Student: The target is a regulatory protein from Enterobacterales: MKRETQKEHNGSFAPDSKEPVINRIFKLVDRYRSRNEAAKAWGININTLQNYYKRKDLSPVPRKTLLEKIAQCEGVSLEWLQTGEGKNQK

The starting nanobody, numbered sequentially, is: QVQLQESGGGLVQPGGSLRLSCAASGSISGAGLVGWYRQAPGKQREPVAISSSDGETTYAEPVKGRFTISRDNAQNKVYLQMNSLKPEDTAVYYCWLDFQEYDSESWGQGTQVTVSS

Tutor: Every structure and outcome here is a computed prediction, not a laboratory measurement.

Student: The first candidate combines L33→V and T58→D. The binder's L33, in CDR1, packs against target N51, K54 and R55. Its T58, in CDR2, hydrogen-bonds to R55 and touches target L58 and P60.

Tutor: The pair is computed to be neutral, so the starting design remains the template. Valine keeps leucine's partners, and aspartate salt-bridges R55 while still touching L58 and P60. Elsewhere, binder S52, Q100 and D103 gain contacts with target R55, N47 and K54, respectively, without net benefit.

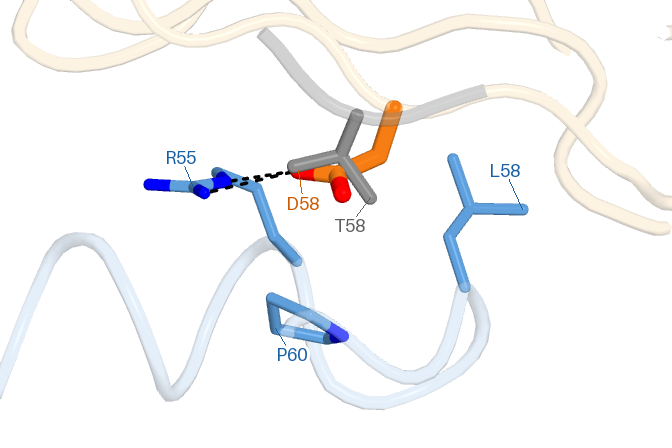
T58→D beside target R55, L58 and P60, with the old side chain gray, the new one orange and the target blue. Throughout, dashed lines are the polar contacts of just the one model drawn; the description keeps to bonds found in a majority of the models.

Student: What about L33→A, shortening the side chain against target N51, K54 and R55?

Tutor: That is computed to be unfavorable, with no reliable binding pose. A methyl group is probably too small to fill leucine's space.

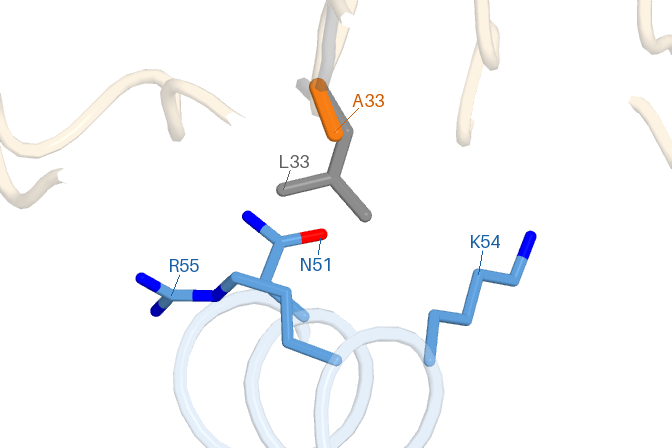
L33→A overlaid on the template's pose, with target N51, K54 and R55.

Student: Next are Q100→N and D103→N in CDR3. Q100 packs against and hydrogen-bonds to target N51, while D103 has no steady contact.

Tutor: Together they are computed to be favorable, and both enter the template. N100 rests against target N47, and N103 grazes K54. The shorter amide at 100 may fit better, but neither substitution can be credited alone.

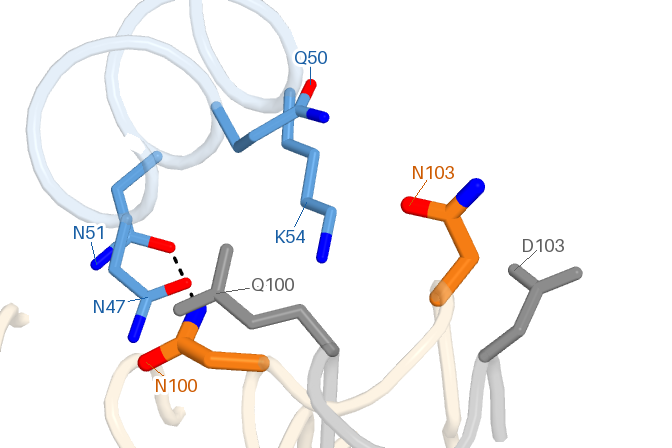
Q100→N and D103→N with target N47, Q50, N51 and K54.

Student: In CDR2, E56 hydrogen-bonds to target Y52 and salt-bridges R55. How does E56→L fare?

Tutor: It is computed to be strongly unfavorable, and the complex becomes uncertain. Leucine can make neither interaction, which likely explains the loss.

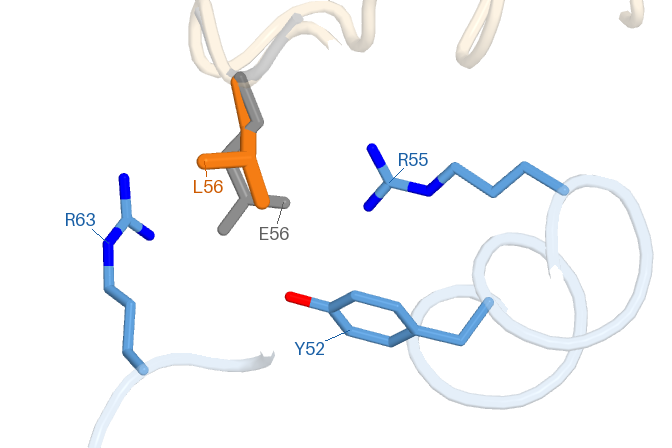
E56→L overlaid on the template's pose, with target Y52, R55 and R63.

Student: And I50→V? This CDR2 isoleucine lies against target R55 and L58.

Tutor: The substitution is computed to be unfavorable, leaving no dependable pose. Losing even one carbon may loosen the packing against the leucine and the arginine's nonpolar stem.

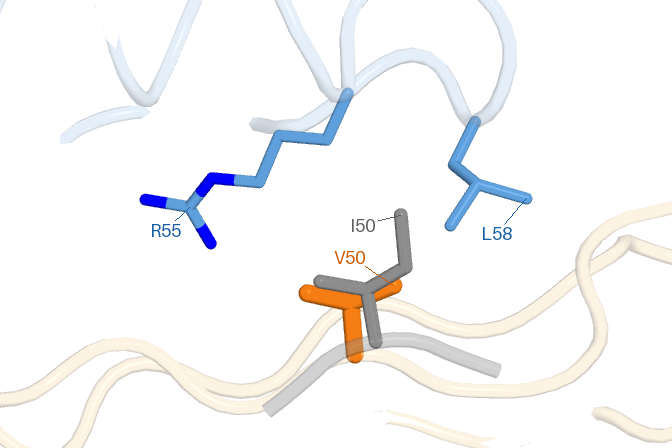
I50→V with target R55 and L58.

Student: What does T58→N do? In this template, the threonine touches target L58 and P60.

Tutor: This one is computed to be favorable and is carried forward. Asparagine keeps both contacts and adds a hydrogen bond to R55, probably because its amide oxygen reaches the arginine more readily.

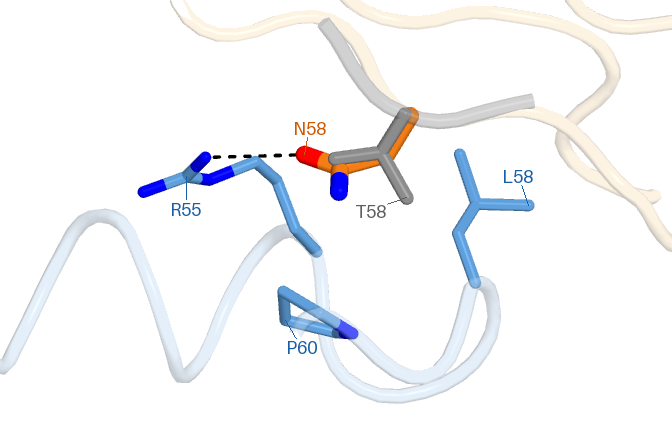
T58→N with target R55, L58 and P60.

Student: Now L33→S comes with S52→W. The leucine meets target N51, K54 and R55, while the CDR2 serine only brushes R55.

Tutor: The combination is computed to be highly unfavorable, without a credible pose. Serine may leave a gap and tryptophan may crowd R55, but their effects cannot be separated.

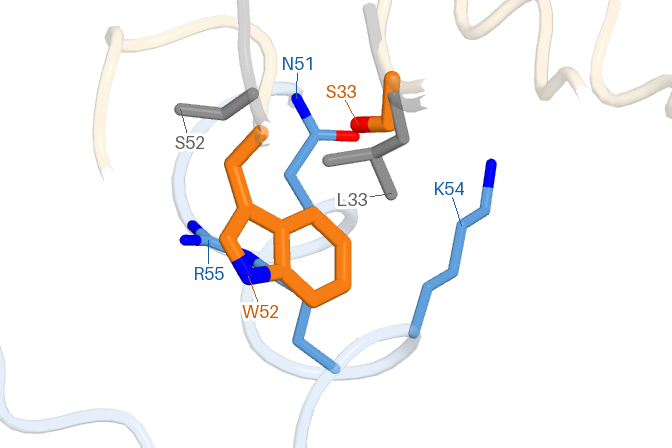
S52→W and L33→S overlaid on the template's pose, with target N51, K54 and R55.

Student: Suppose the leucine facing target N51, K54 and R55 changes by L33→K.

Tutor: Lysine is computed to be very unfavorable, and the binder's placement is unresolved. A positive charge beside K54 and R55 is likely repelled.

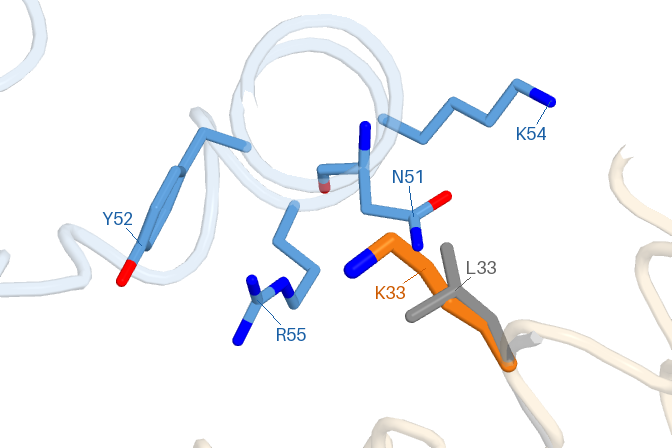
L33→K overlaid on the template's pose, with target N51, Y52, K54 and R55.

Student: How about L33→E with I50→F? Both old residues touch target R55, with L33 also meeting N51 and K54, and I50 meeting L58.

Tutor: Jointly they are computed to be strongly unfavorable, and no clear pose emerges. Glutamate complements the nearby charges but may sacrifice nonpolar packing, and phenylalanine may be too bulky. Either could be responsible.

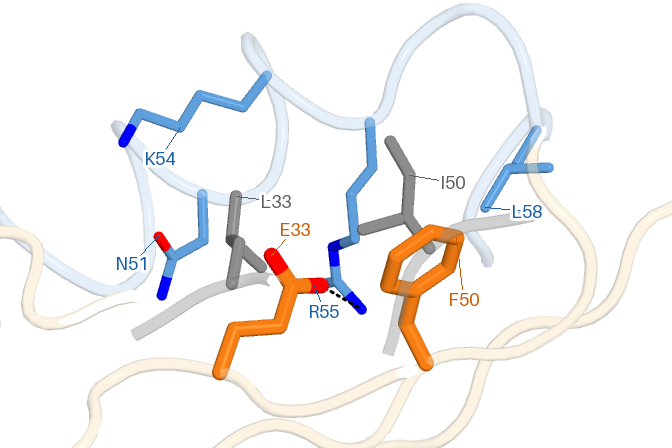
L33→E and I50→F with target N51, K54, R55 and L58.

Student: G32, in CDR1, makes only glancing contact with target N51. What happens with G32→I?

Tutor: The change is computed to be unfavorable. Isoleucine still only grazes N51, while binder L33 loses target N51, E56 loses its hydrogen bond to Y52, and N100 loses N47. The branched side chain may distort the loop and shift the binder.

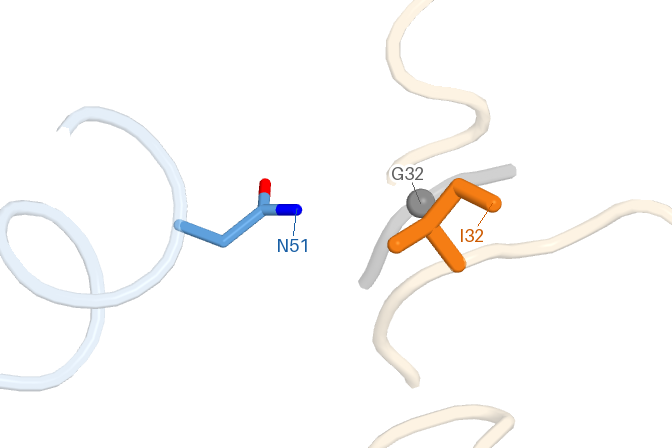
G32→I with target N51.

Student: Next is S52→D, at the serine that skims target R55.

Tutor: Aspartate is computed to be favorable and joins the template. It packs against R55 and forms a salt bridge, so a short acid seems well placed for this arginine.

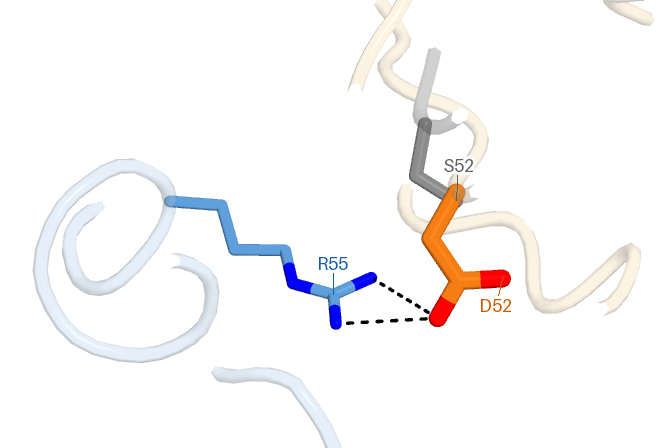
S52→D with target R55.

Student: What if L33→Y puts a ring against target N51, K54 and R55?

Tutor: That is computed to be very unfavorable, with no trustworthy pose. The rigid ring probably overfills the space.

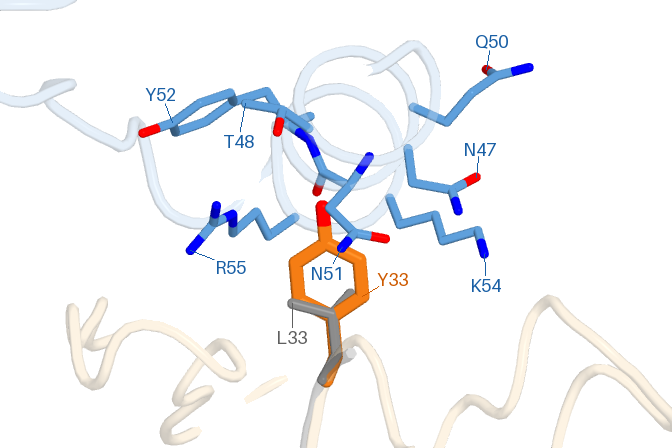
L33→Y overlaid on the template's pose, with target N47, T48, Q50, N51, Y52, K54 and R55.

Student: D52 packs against and salt-bridges target R55. How does D52→E compare?

Tutor: Despite the unchanged charge, it is computed to be strongly unfavorable. The salt bridge survives, but the packing disappears, as does binder E56's hydrogen bond to target Y52. The extra carbon likely disturbs the arrangement around R55.

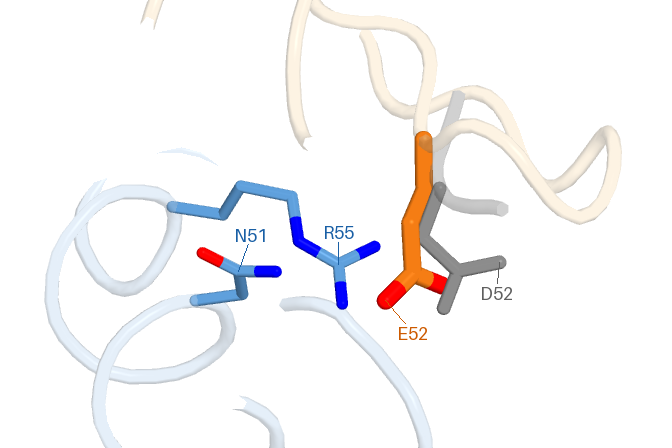
D52→E with target N51 and R55.

Student: Consider N58→D with N103→D. N58 hydrogen-bonds to target R55 and touches L58 and P60, while N103 has no stable partner.

Tutor: This candidate is computed to be unfavorable. D58 salt-bridges R55 and keeps the packing, and D103 still lacks a steady contact. The contacts don't explain the decline, though binder D52 and E56 may already supply enough negative charge near R55.

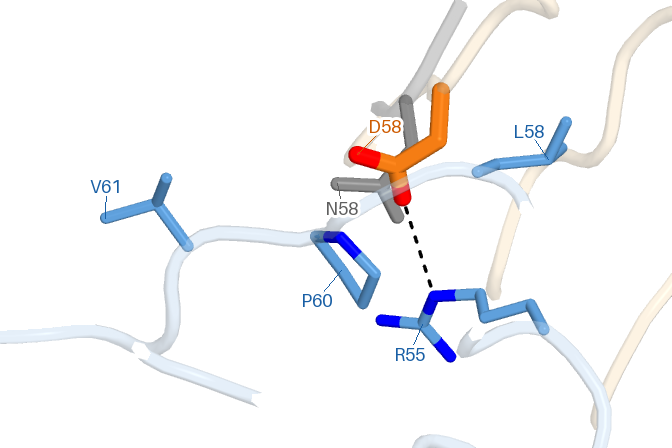
N58→D with target R55, L58, P60 and V61.

Student: Then come D52→S and, in CDR3, D98→R. D52 packs against and salt-bridges target R55, and D98 does the same with K54.

Tutor: The two are computed to be highly unfavorable. Serine hardly reaches R55. Arginine hydrogen-bonds to target N51 and touches K54, but brings like charges together. Losing both salt bridges probably adds to that repulsion.

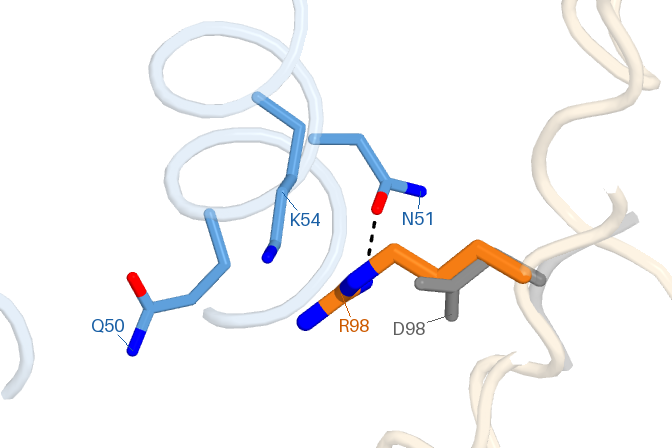
D98→R with target Q50, N51 and K54.

Student: What about N58→Y, replacing the amide that bonds to target R55 and lies against L58 and P60?

Tutor: Tyrosine is computed to be very unfavorable, and the pose is in doubt. Threonine, aspartate and asparagine all fit here, so the ring is probably too large.

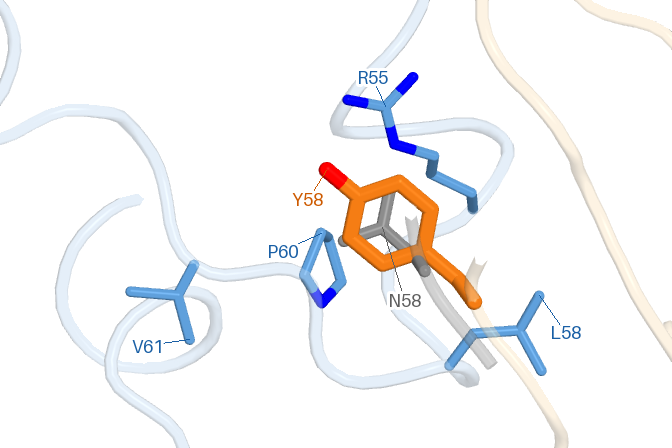
N58→Y with target R55, L58, P60 and V61.

Student: And D52→W with E56→Y? Both acids salt-bridge target R55, which D52 also packs against, and E56 touches and hydrogen-bonds to target Y52.

Tutor: The pairing is computed to be strongly unfavorable, yielding no convincing complex. It removes both charge partners of R55 and adds bulk, and either could matter.

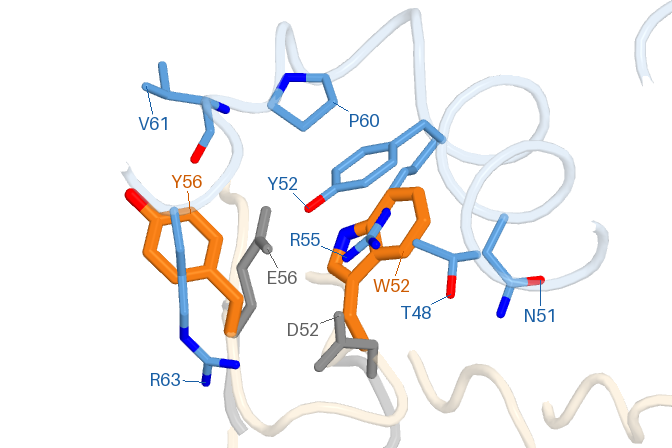
E56→Y and D52→W overlaid on the template's pose, with target T48, N51, Y52, R55, P60, V61 and R63.

Student: How does L33→W fare, where leucine nestles against target N51, K54 and R55?

Tutor: It too is computed to be highly unfavorable, with no settled pose. As with tyrosine, size seems to outweigh any benefit of extra nonpolar surface.

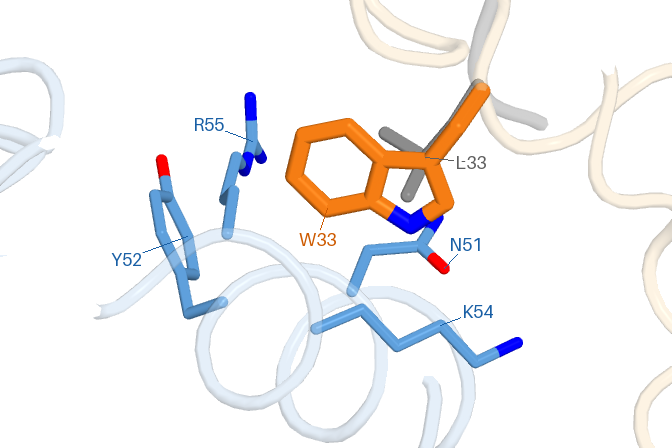
L33→W overlaid on the template's pose, with target N51, Y52, K54 and R55.

Student: Which design is best overall?

Tutor: The template carrying S52→D, T58→N, Q100→N and D103→N is computed to be far more favorable than the start, with a confidently predicted interface. Its sequence is: QVQLQESGGGLVQPGGSLRLSCAASGSISGAGLVGWYRQAPGKQREPVAISDSDGETNYAEPVKGRFTISRDNAQNKVYLQMNSLKPEDTAVYYCWLDFNEYNSESWGQGTQVTVSS

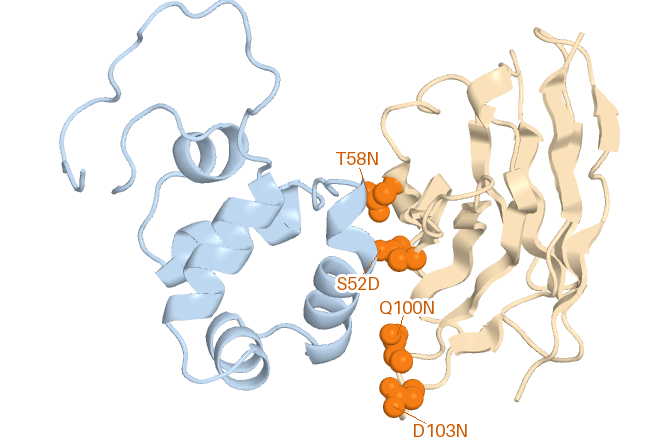
The final complex, with the target pale blue, the binder pale orange and the substituted side chains as orange spheres.

Student: What does this target want from a binder?

Tutor: The predictions favor closely fitted polar partners around target R55: a short acid at binder 52, a neutral amide at 58, and a glutamate at 56 that also bonds to target Y52. Binder D98 pairs with target K54, N100 meets N47 and N51, and D54 forms a hydrogen bond to R63 involving the backbone.

They also favor medium aliphatic side chains: binder L33 against target N51, K54 and R55, and I50 against R55 and L58, with framework P47 also touching L58. Valine at 33 is tolerated, at least alongside T58→D.

They disfavor rings at binder 33 or 58, alanine at 33, valine at 50, isoleucine at 32, losing the acid at 56, and positive charge facing K54 and R55. Even a matching charge needs the proper reach, as glutamate at 52 suggests.